Designing a minibinder against UDP-glucuronate decarboxylase

The target is UDP-glucuronate decarboxylase: MSEQRAVILGAAGFIGSHLSDRFLAEGWRVTGVDNLITGTLRNLEHLAREPRFDFIQADVCAPLAISGRVDAVLDFASPASPVDYLRHPFETLHVGSVGVENALELARRSGAPFLLSSTSEVYGDPLEHPQRESYWGNVNPVGPRAVYDEAKRFAEAITVAYRRYREVPVRIARIFNTYGPRMRLDDGRVVPTFVAQALRGEPITVFGDGTQTRSFCYVDDNVEAIWRLLHSDCQEPVNVGDDHEMTVLEFAQAVQRLVGRTVPIEHRPLPQDDPRVRRPDLTRARERLGWAPRIGFEEGMRRTIDWFRAHV

The starting binder, which is the first baseline: MTEEELREEVEDLLRVIDAFKEMFGDFAAELLEKMREYVDENADSLTEEEIEKGLPELAQMYFQYYGD

Predicted starting complex, target first:
């Protein structure tokens, strides 16, 4: 009786490393694949002596030399920050095209399901709020964000084509804002930036008056949704996120309180028009997965702050 | 780092600054133009660390404006 084996592309990244932990905890073997451009082996250090985990440094745009039993392929290989994808535009496009096709072919020849990490960016600057999975998006295909947005929209299209025409079982997670331990400190994301500023005794930088809202999903809830989605029969895209909105200012104030340092909040200029905020409708996740986020903001932030306190 | 590798990283930074100017338009144009001029004038003396620090405030603005 062989252990089940997952191949996780992007395993040295934020979410990929947490997925590796979850699959190992469930008794699977895990083969992690990462080119280490944005991922880091530090996210996998705790697995150094885990005999059921092995790591391949590889580019997913090259043929994947993976042999033996494969029971699931999960693709989390993509730079998601504008700092990263604007510096690596062709790599981002190719990961979303050739890279996804290579992962789909691995799943096909293995007789395994394929799970795509998609993104709320497929909705673009949405014209409805919240976004249901039936919404087609509002995306500028030749704008400065097109590299990432179109790479992910293409990745969904080729994934669906493999379902329809090559009989690959597929799962598509449209991931919204996610936070937790192992996030990068240097890509400008709200959670790690505010936490690092507060831990260092620096002012927390809030852009605009801070009344704009965000929804943040704790990474363990994200991982649970991914686990349930993989084991479901849902082959349509599913939003994965938290629909609880907070203002950026409320978030800054919560970080002040939870870190326990009274640092000033400094405001920076922001365009006056409201951005078209992405917030998930979670109906499909509830109905098809029996899933909703369970980890409240205060508990998720306490765990996140504890991580950064040990690493700042 | 070779001179050629450093030049490529500076050019990447300039391209990223230009993309942010397109994203934010006139609102951030003065700040981004000042950043661009600084990078151009100091291209031969910028360190790898300085190149990597170039965009953190812009990235913060991006995520607090667009979300994600």
């Amino acid at each position: 009786m062989s252990e089940q084996r997952a191949v996780i592309l992007g395993a040295a990244g934020f979410i990929g490393s947490h997925l590796s932990d979850r699959f190992l905890a469930e008794g699977w073997r895990v083969t992690g694949v990462d080119n280490l451009i944005t991922g880091t082996l530090r996210n996998l250090e705790h697995l150094a002596r885990e005999p059921r985990f092995d790591f391949i440094q590889a580019d997913v745009c090259a043929p994947l030399a993976i042999s033996g039993r494969v029971d699931a392929v999960l693709d989390f290989a993509s730079p998601a920050s504008p700092v990263d994808y604007l510096r690596h535009p062709f790599e981002t496009l190719h990961v979303g095209s050739v890279g996804v096709e290579n992962a789909l072919e691995l799943a096909r020849r293995s007789g395994a399901p394929f799970l795509l990490s998609s993104t709320s960016e497929v909705y673009g600057d949405p014209l409805e709020h919240p976004q249901r999975e039936s919404y087609w998006g509002n995306v500028n295909p030749v704008g400065p964000r097109a590299v990432y947005d179109e790479a992910k929209r293409f990745a969904e299209a080729i994934t669906v084509a493999y379902r329809r025409y090559r009989e690959v079982p597929v799962r598509i997670a449209r991931i919204f804002n996610t936070y937790g331990p192992r996030m990068r400190l240097d890509d400008g994301r709200v959670v790690p930036t505010f936490v690092a500023q507060a831990l260092r005794g620096e002012p927390i930088t809030v852009f605009g008056d801070g009344t704009q809202t965000r929804s943040f999903c704790y990474v363990d809830d994200n991982v649970e949704a991914i686990w349930r989605l993989l084991h479901s029969d849902c082959q349509e895209p599913v939003n994965v996120g938290d629909d609880h909105e907070m203002t950026v200012l409320e978030f800054a104030q919560a970080v002040q309180r939870l870190v326990g340092r009274t640092v000033p909040i400094e405001h920076r200029p922001l365009p006056q028009d409201d951005p078209r905020v992405r917030r998930p409708d979670l109906t499909r996740a509830r109905e098809r997965l029996g899933w909703a986020p369970r980890i409240g903001f205060e508990e998720g932030m306490r765990r996140t702050i504890d991580w950064f306190r040990a690493h700042v | 780092m070779t001179e050629e590798e450093l030049r490529e990283e500076v050019e990447d930074l300039l391209r990223v600054i230009d993309a942010f100017k397109e994203m934010f338009g006139d609102f951030a144009a003065e700040l981004l133009e000042k950043m661009r001029e600084y990078v151009d004038e100091n291209a031969d003396s910028l360190t790898e660390e300085e190149i990597e620090k170039g965009l953190p405030e812009l990235a913060q603005m991006y995520f607090q404006y667009y979300g994600d």

All structures and binding effects described here are computed, and none has been measured.

The binder's M23, in helix 1, packs against the target's P144 and R145. Had the design carried M23E, would it hold the target more firmly?

Prediction: No, less firmly. The model cannot place this design with confidence, so its contacts are unknown. Methionine suits the nonpolar surfaces of a proline ring and an arginine stalk, and a charge probably fits there poorly. The baseline stays.

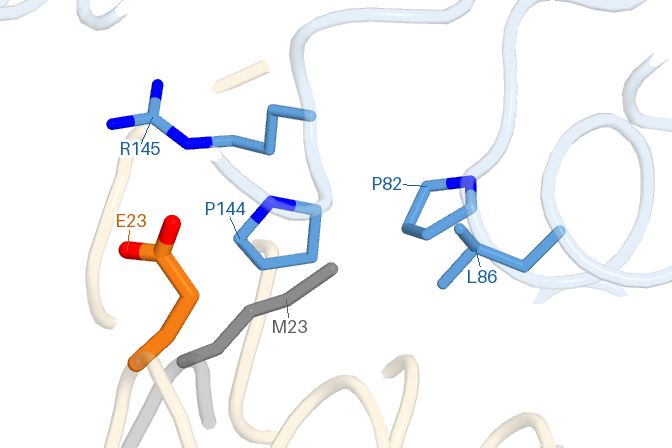
M23E near the target's P82, L86, P144 and R145, with the old side chain gray, the new one orange and target residues blue. Here and below, any dashes link polar atoms that lie close in one sampled model; the text follows the consensus of the predictions, so the two can differ.

The binder's Y65, in helix 3, rests on the target's L270, P271 and P275 and hydrogen-bonds to D273, while its backbone bonds to R214. How is binding affected by Y65N?

Prediction: Negatively, and no reliable bound structure emerges. Asparagine can form hydrogen bonds but likely cannot cover this proline-rich loop as a ring does. Y65 is retained.

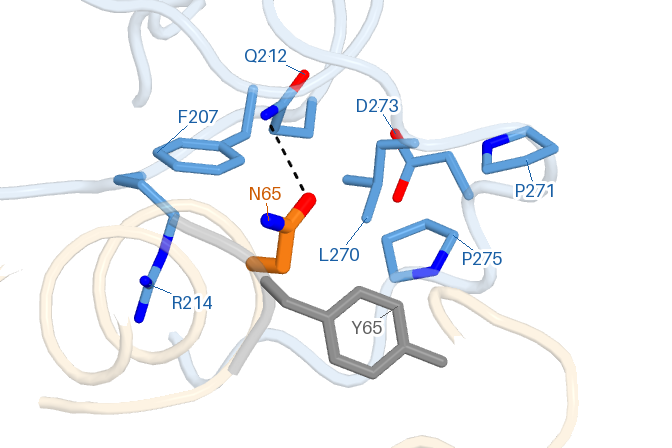
Y65N with the target's R214, L270, P271, D273 and P275.

The binder's L31, in helix 2, has no consistent contact with the target. What does L31Y do to binding?

Prediction: It strengthens binding. Tyrosine makes no lasting contact in this model either, so the contacts leave the gain unexplained. L31Y joins the baseline.

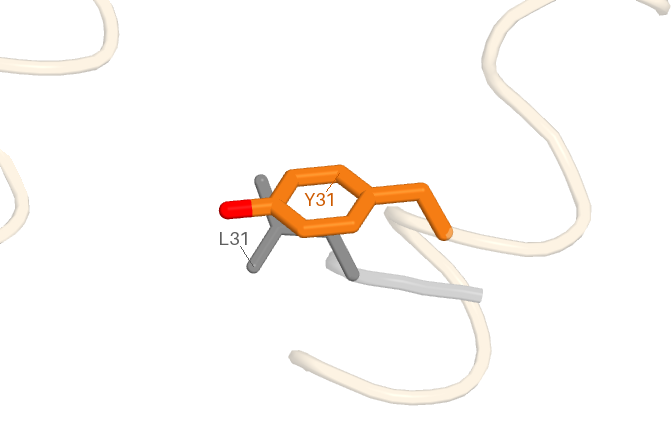
L31Y, with no target residue near enough to be drawn.

The binder's F63, in helix 3, lies against the target's S81, P82, G188 and R189, with a backbone hydrogen bond to R214. Does the F63D design outperform the baseline at binding?

Prediction: No, they perform alike. Aspartate leaves S81, P82 and G188 but forms a salt bridge with R189, touches V190 and bonds to its backbone. The R214 bond survives. Elsewhere, the binder's Y31 meets F207 and L270 and its E57 meets F207, while Q64 and Y65 lose backbone bonds. Gains and losses may cancel, and the baseline keeps F63.

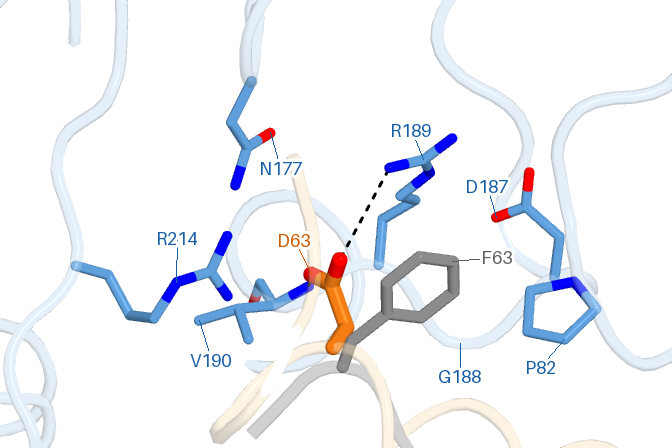
F63D among the target's P82, G188, R189, V190 and R214.

In the baseline, the binder's M23 touches the target's L86, P144 and R145, and Y65 still lies on the loop from L270 to P275. Does M23Q/Y65K make the binder stick better?

Prediction: No, it makes binding worse, and the binder's placement is uncertain. Neither change can be blamed alone, although the result fits the earlier suggestion that both sites prefer their original, more hydrophobic side chains. Neither is adopted.

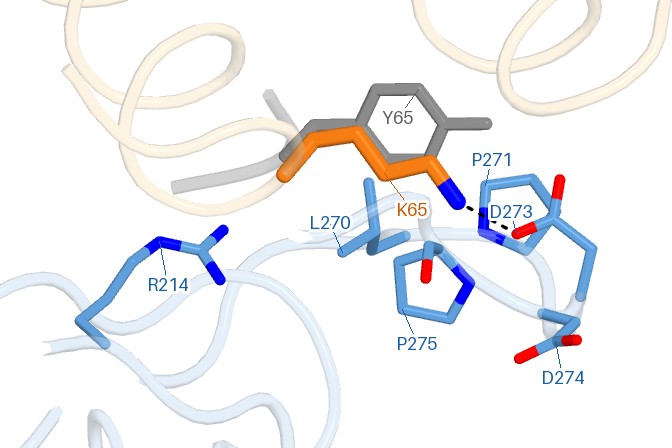
Y65K beside the target's R214, L270, P271, D273 and P275.

In helix 3, the binder's L55 contacts the target's V83 and R87. Its Q64 fits against F194, V206, F207 and V248, bonds to the backbone of T205 and F207, and uses its own backbone to bond to Q212 and R214. For binding, is L55D/Q64N one to keep or toss?

Prediction: Toss, as binding worsens greatly. There is no trustworthy model of the complex. Aspartate would put a charge beside V83, and asparagine, one carbon shorter than glutamine, may fall short of its backbone partners. Either or both could be responsible.

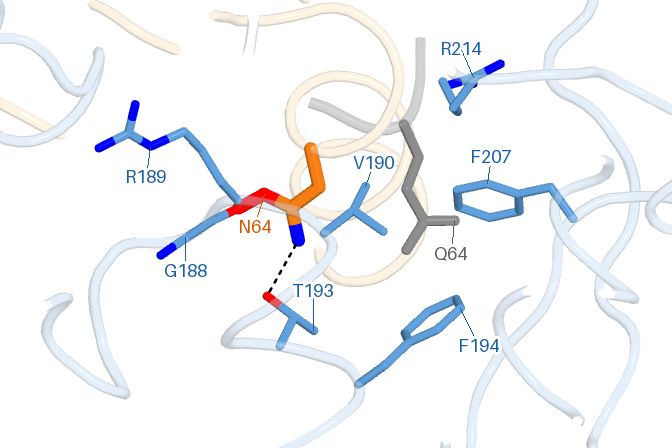
Q64N with the target's T193, F194, F207 and R214.

The binder's last residue, D68, hydrogen-bonds to the target's S120 and the backbone of N177, and forms a salt bridge with R278. Would the binder hold on more firmly with D68E?

Prediction: No, about as firmly as before. Glutamate keeps the R278 bridge, and the backbones of binder residues 67 and 68 bond to N177. However, it loses S120 and brings its charge close to the target's negative E121. The trade appears even, and D68 stays.

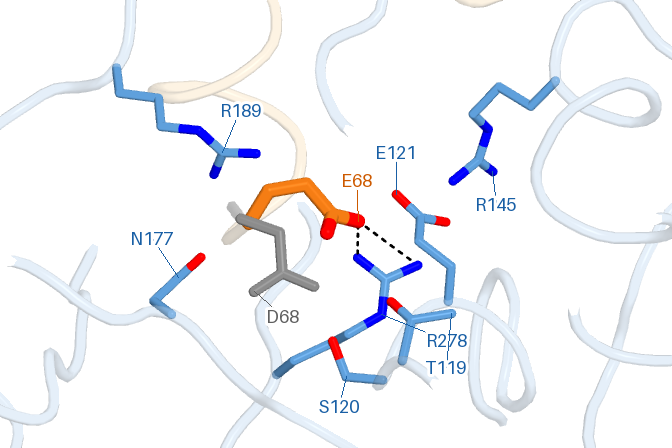
D68E among the target's S120, E121, N177 and R278.

How is binding affected if that same aspartate, with its links to S120, N177 and R278, undergoes the change D68Y?

Prediction: It isn't, really. Tyrosine packs against the target's E121 and R278 and hydrogen-bonds to R145, R278 and the backbone of G124. The binder's Y62, Y65 and G67 also pick up contacts. This polar site seems to accept several ways of engaging R278, so a negative charge looks optional. The baseline is unchanged.

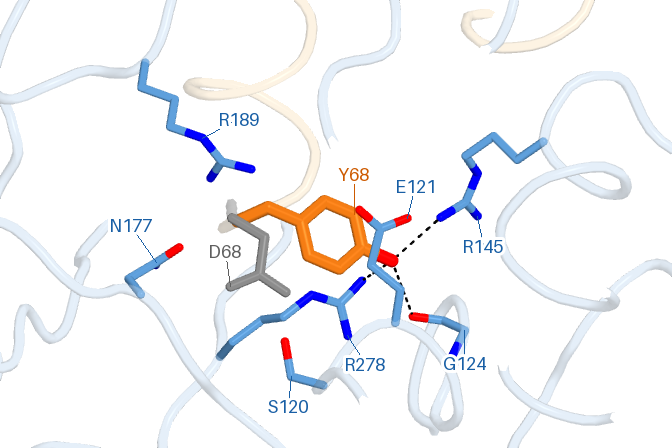
D68Y with the target's E121, G124, R145 and R278.

The binder's Y66, at the end of helix 3, leans on the target's R145. What does Y66F do to binding?

Prediction: Nothing notable, as binding holds steady. Phenylalanine makes the same contact, suggesting that the hydroxyl adds little in this baseline. Y66 remains.

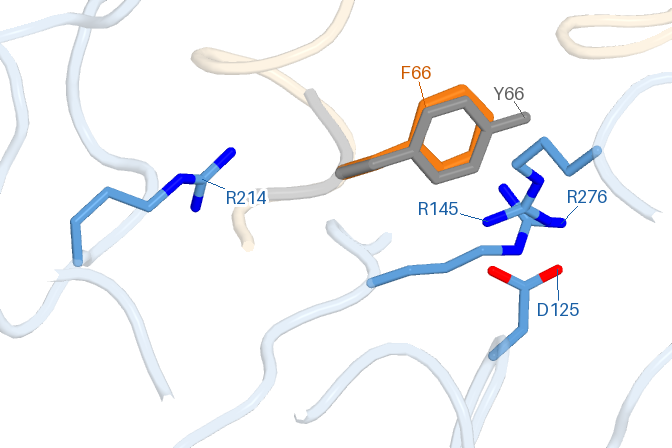
Y66F near the target's R145 and R276.

The binder's M61, in helix 3, sits against the target's F207. Does the M61L design outperform the baseline at binding?

Prediction: Yes, it outperforms. Leucine also touches F207, and the binder's Y31 now settles on F207 and L270. Its F27 shifts from P271 to D273, and Q64 loses its backbone bonds to Q212 and R214. The branched, less flexible leucine may help organize a hydrophobic cluster around F207. M61L is carried forward.

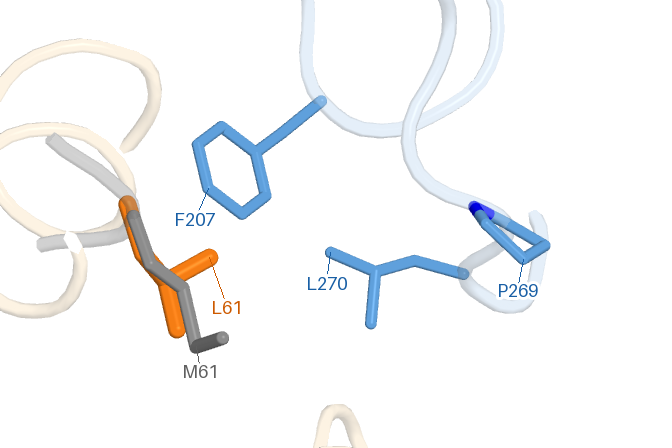
M61L beside the target's F207, P269 and L270.

The binder's E9, in helix 1, forms a salt bridge with the target's R87. Does E9Q make the binder stick better?

Prediction: No, binding stays roughly where it was. Glutamine has no persistent contact with the target. The bridge is probably worth little, as is common for ion pairs exposed to water. E9 stays.

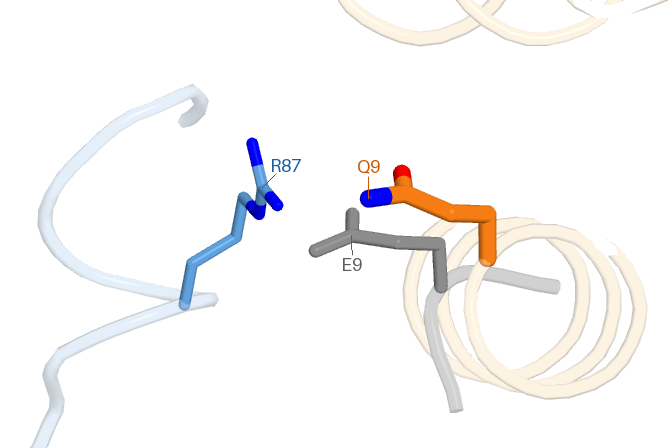
E9Q and the target's R87.

The binder's V16, in helix 1, touches the target's L86, and F63 still lies against S81, P82, G188 and R189. Should V16I/F63Y be kept or tossed, as far as binding goes?

Prediction: Either, since binding is essentially unaffected. Isoleucine reaches R87 as well as L86, and tyrosine keeps the ring's contacts while adding a hydrogen bond to R189. The binder's E57 loses touch with F207. Both sites may simply be tolerant, though opposing effects cannot be excluded. The pair is not adopted.

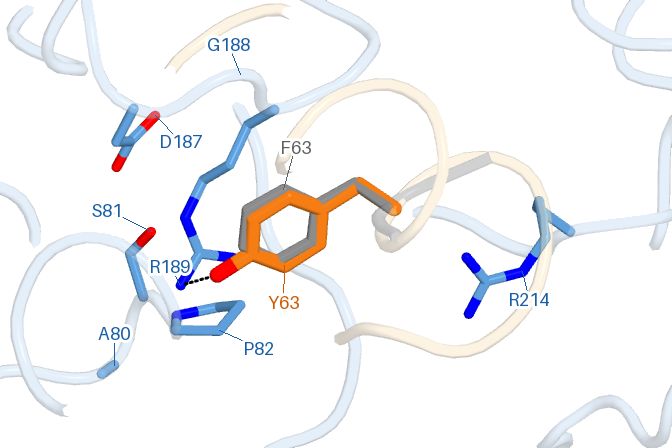
F63Y among the target's S81, P82, G188 and R189.

The binder's L55 still meets the target's V83 and R87. Had the design carried L55F, would it grip more firmly?

Prediction: Yes, more firmly. Phenylalanine has the same partners, and the binder's A59 now touches G188. A broad ring plausibly covers the valine and the arginine stalk more fully than leucine does. L55F enters the baseline.

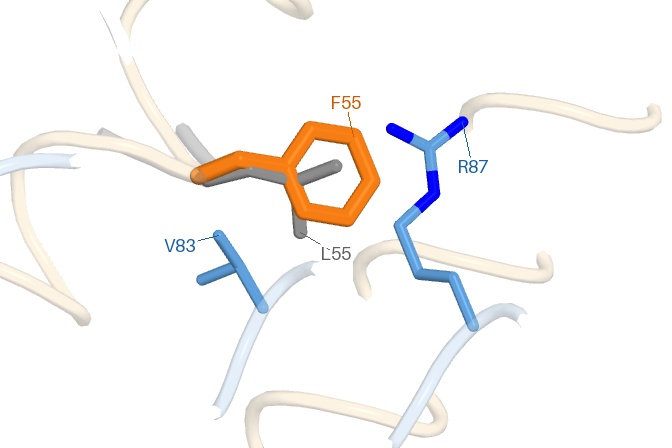
L55F with the target's V83 and R87.

In helix 3, the binder's P56 only grazes the target's D186 and G188, and its A59 touches V83 and G188. How is binding affected by P56F/A59N?

Prediction: Positively. F56 spreads over D186, D187, G188 and T193. N59 packs against P82, V83 and D187 and hydrogen-bonds to S81 and the backbone of V83 and D187. The binder's Y66 gains packing and a hydrogen bond with R276, while Q60 lets go of T193. Filling space and satisfying backbone polar groups could both help, but their shares cannot be separated. Both changes are kept.

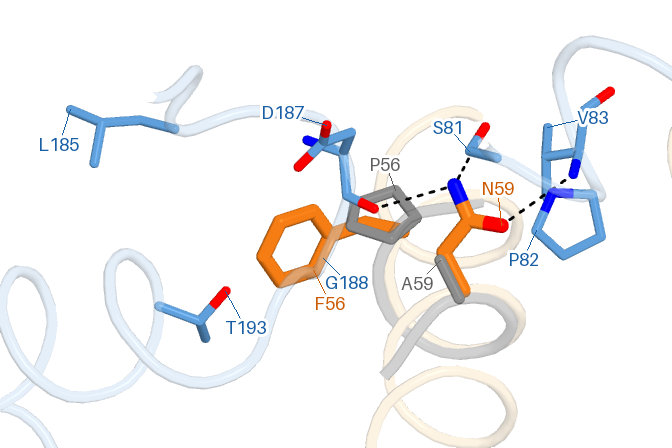
P56F/A59N with the target's S81, P82, V83, D187, G188 and T193.

The best design overall carries L31Y/L55F/P56F/A59N/M61L. It is predicted to bind far better than the starting binder, with a confidently modelled interface: MTEEELREEVEDLLRVIDAFKEMFGDFAAEYLEKMREYVDENADSLTEEEIEKGFFELNQLYFQYYGD

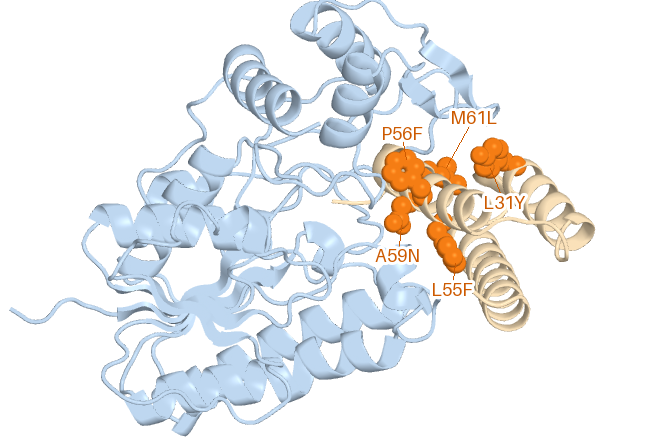
The final complex, with the target pale blue, the binder pale orange and the side chains that differ from the start as orange spheres.

The predictions favor a binder whose helix 3 carries most of the interface. They prefer an aromatic ring at binder position 55 against the target's V83 and R87, and leucine at 61 with tyrosine at 31 around F207. They also favor, as a pair, a large ring at 56 over the loop from D186 to G188 and a small amide at 59 that bonds to the target's backbone. Q64, which reaches the backbone of T205 and F207, is best left in place, as are the aromatic Y65 beside L270 and the hydrophobic M23 on P144 and R145.

The binder's positions 9, 63, 66 and 68 appear more forgiving, and extra polar contacts at 63 or 68 bring no clear predicted gain. The changes to avoid are polar or charged replacements for M23 and Y65, and an acid at 55 combined with a shorter side chain at 64.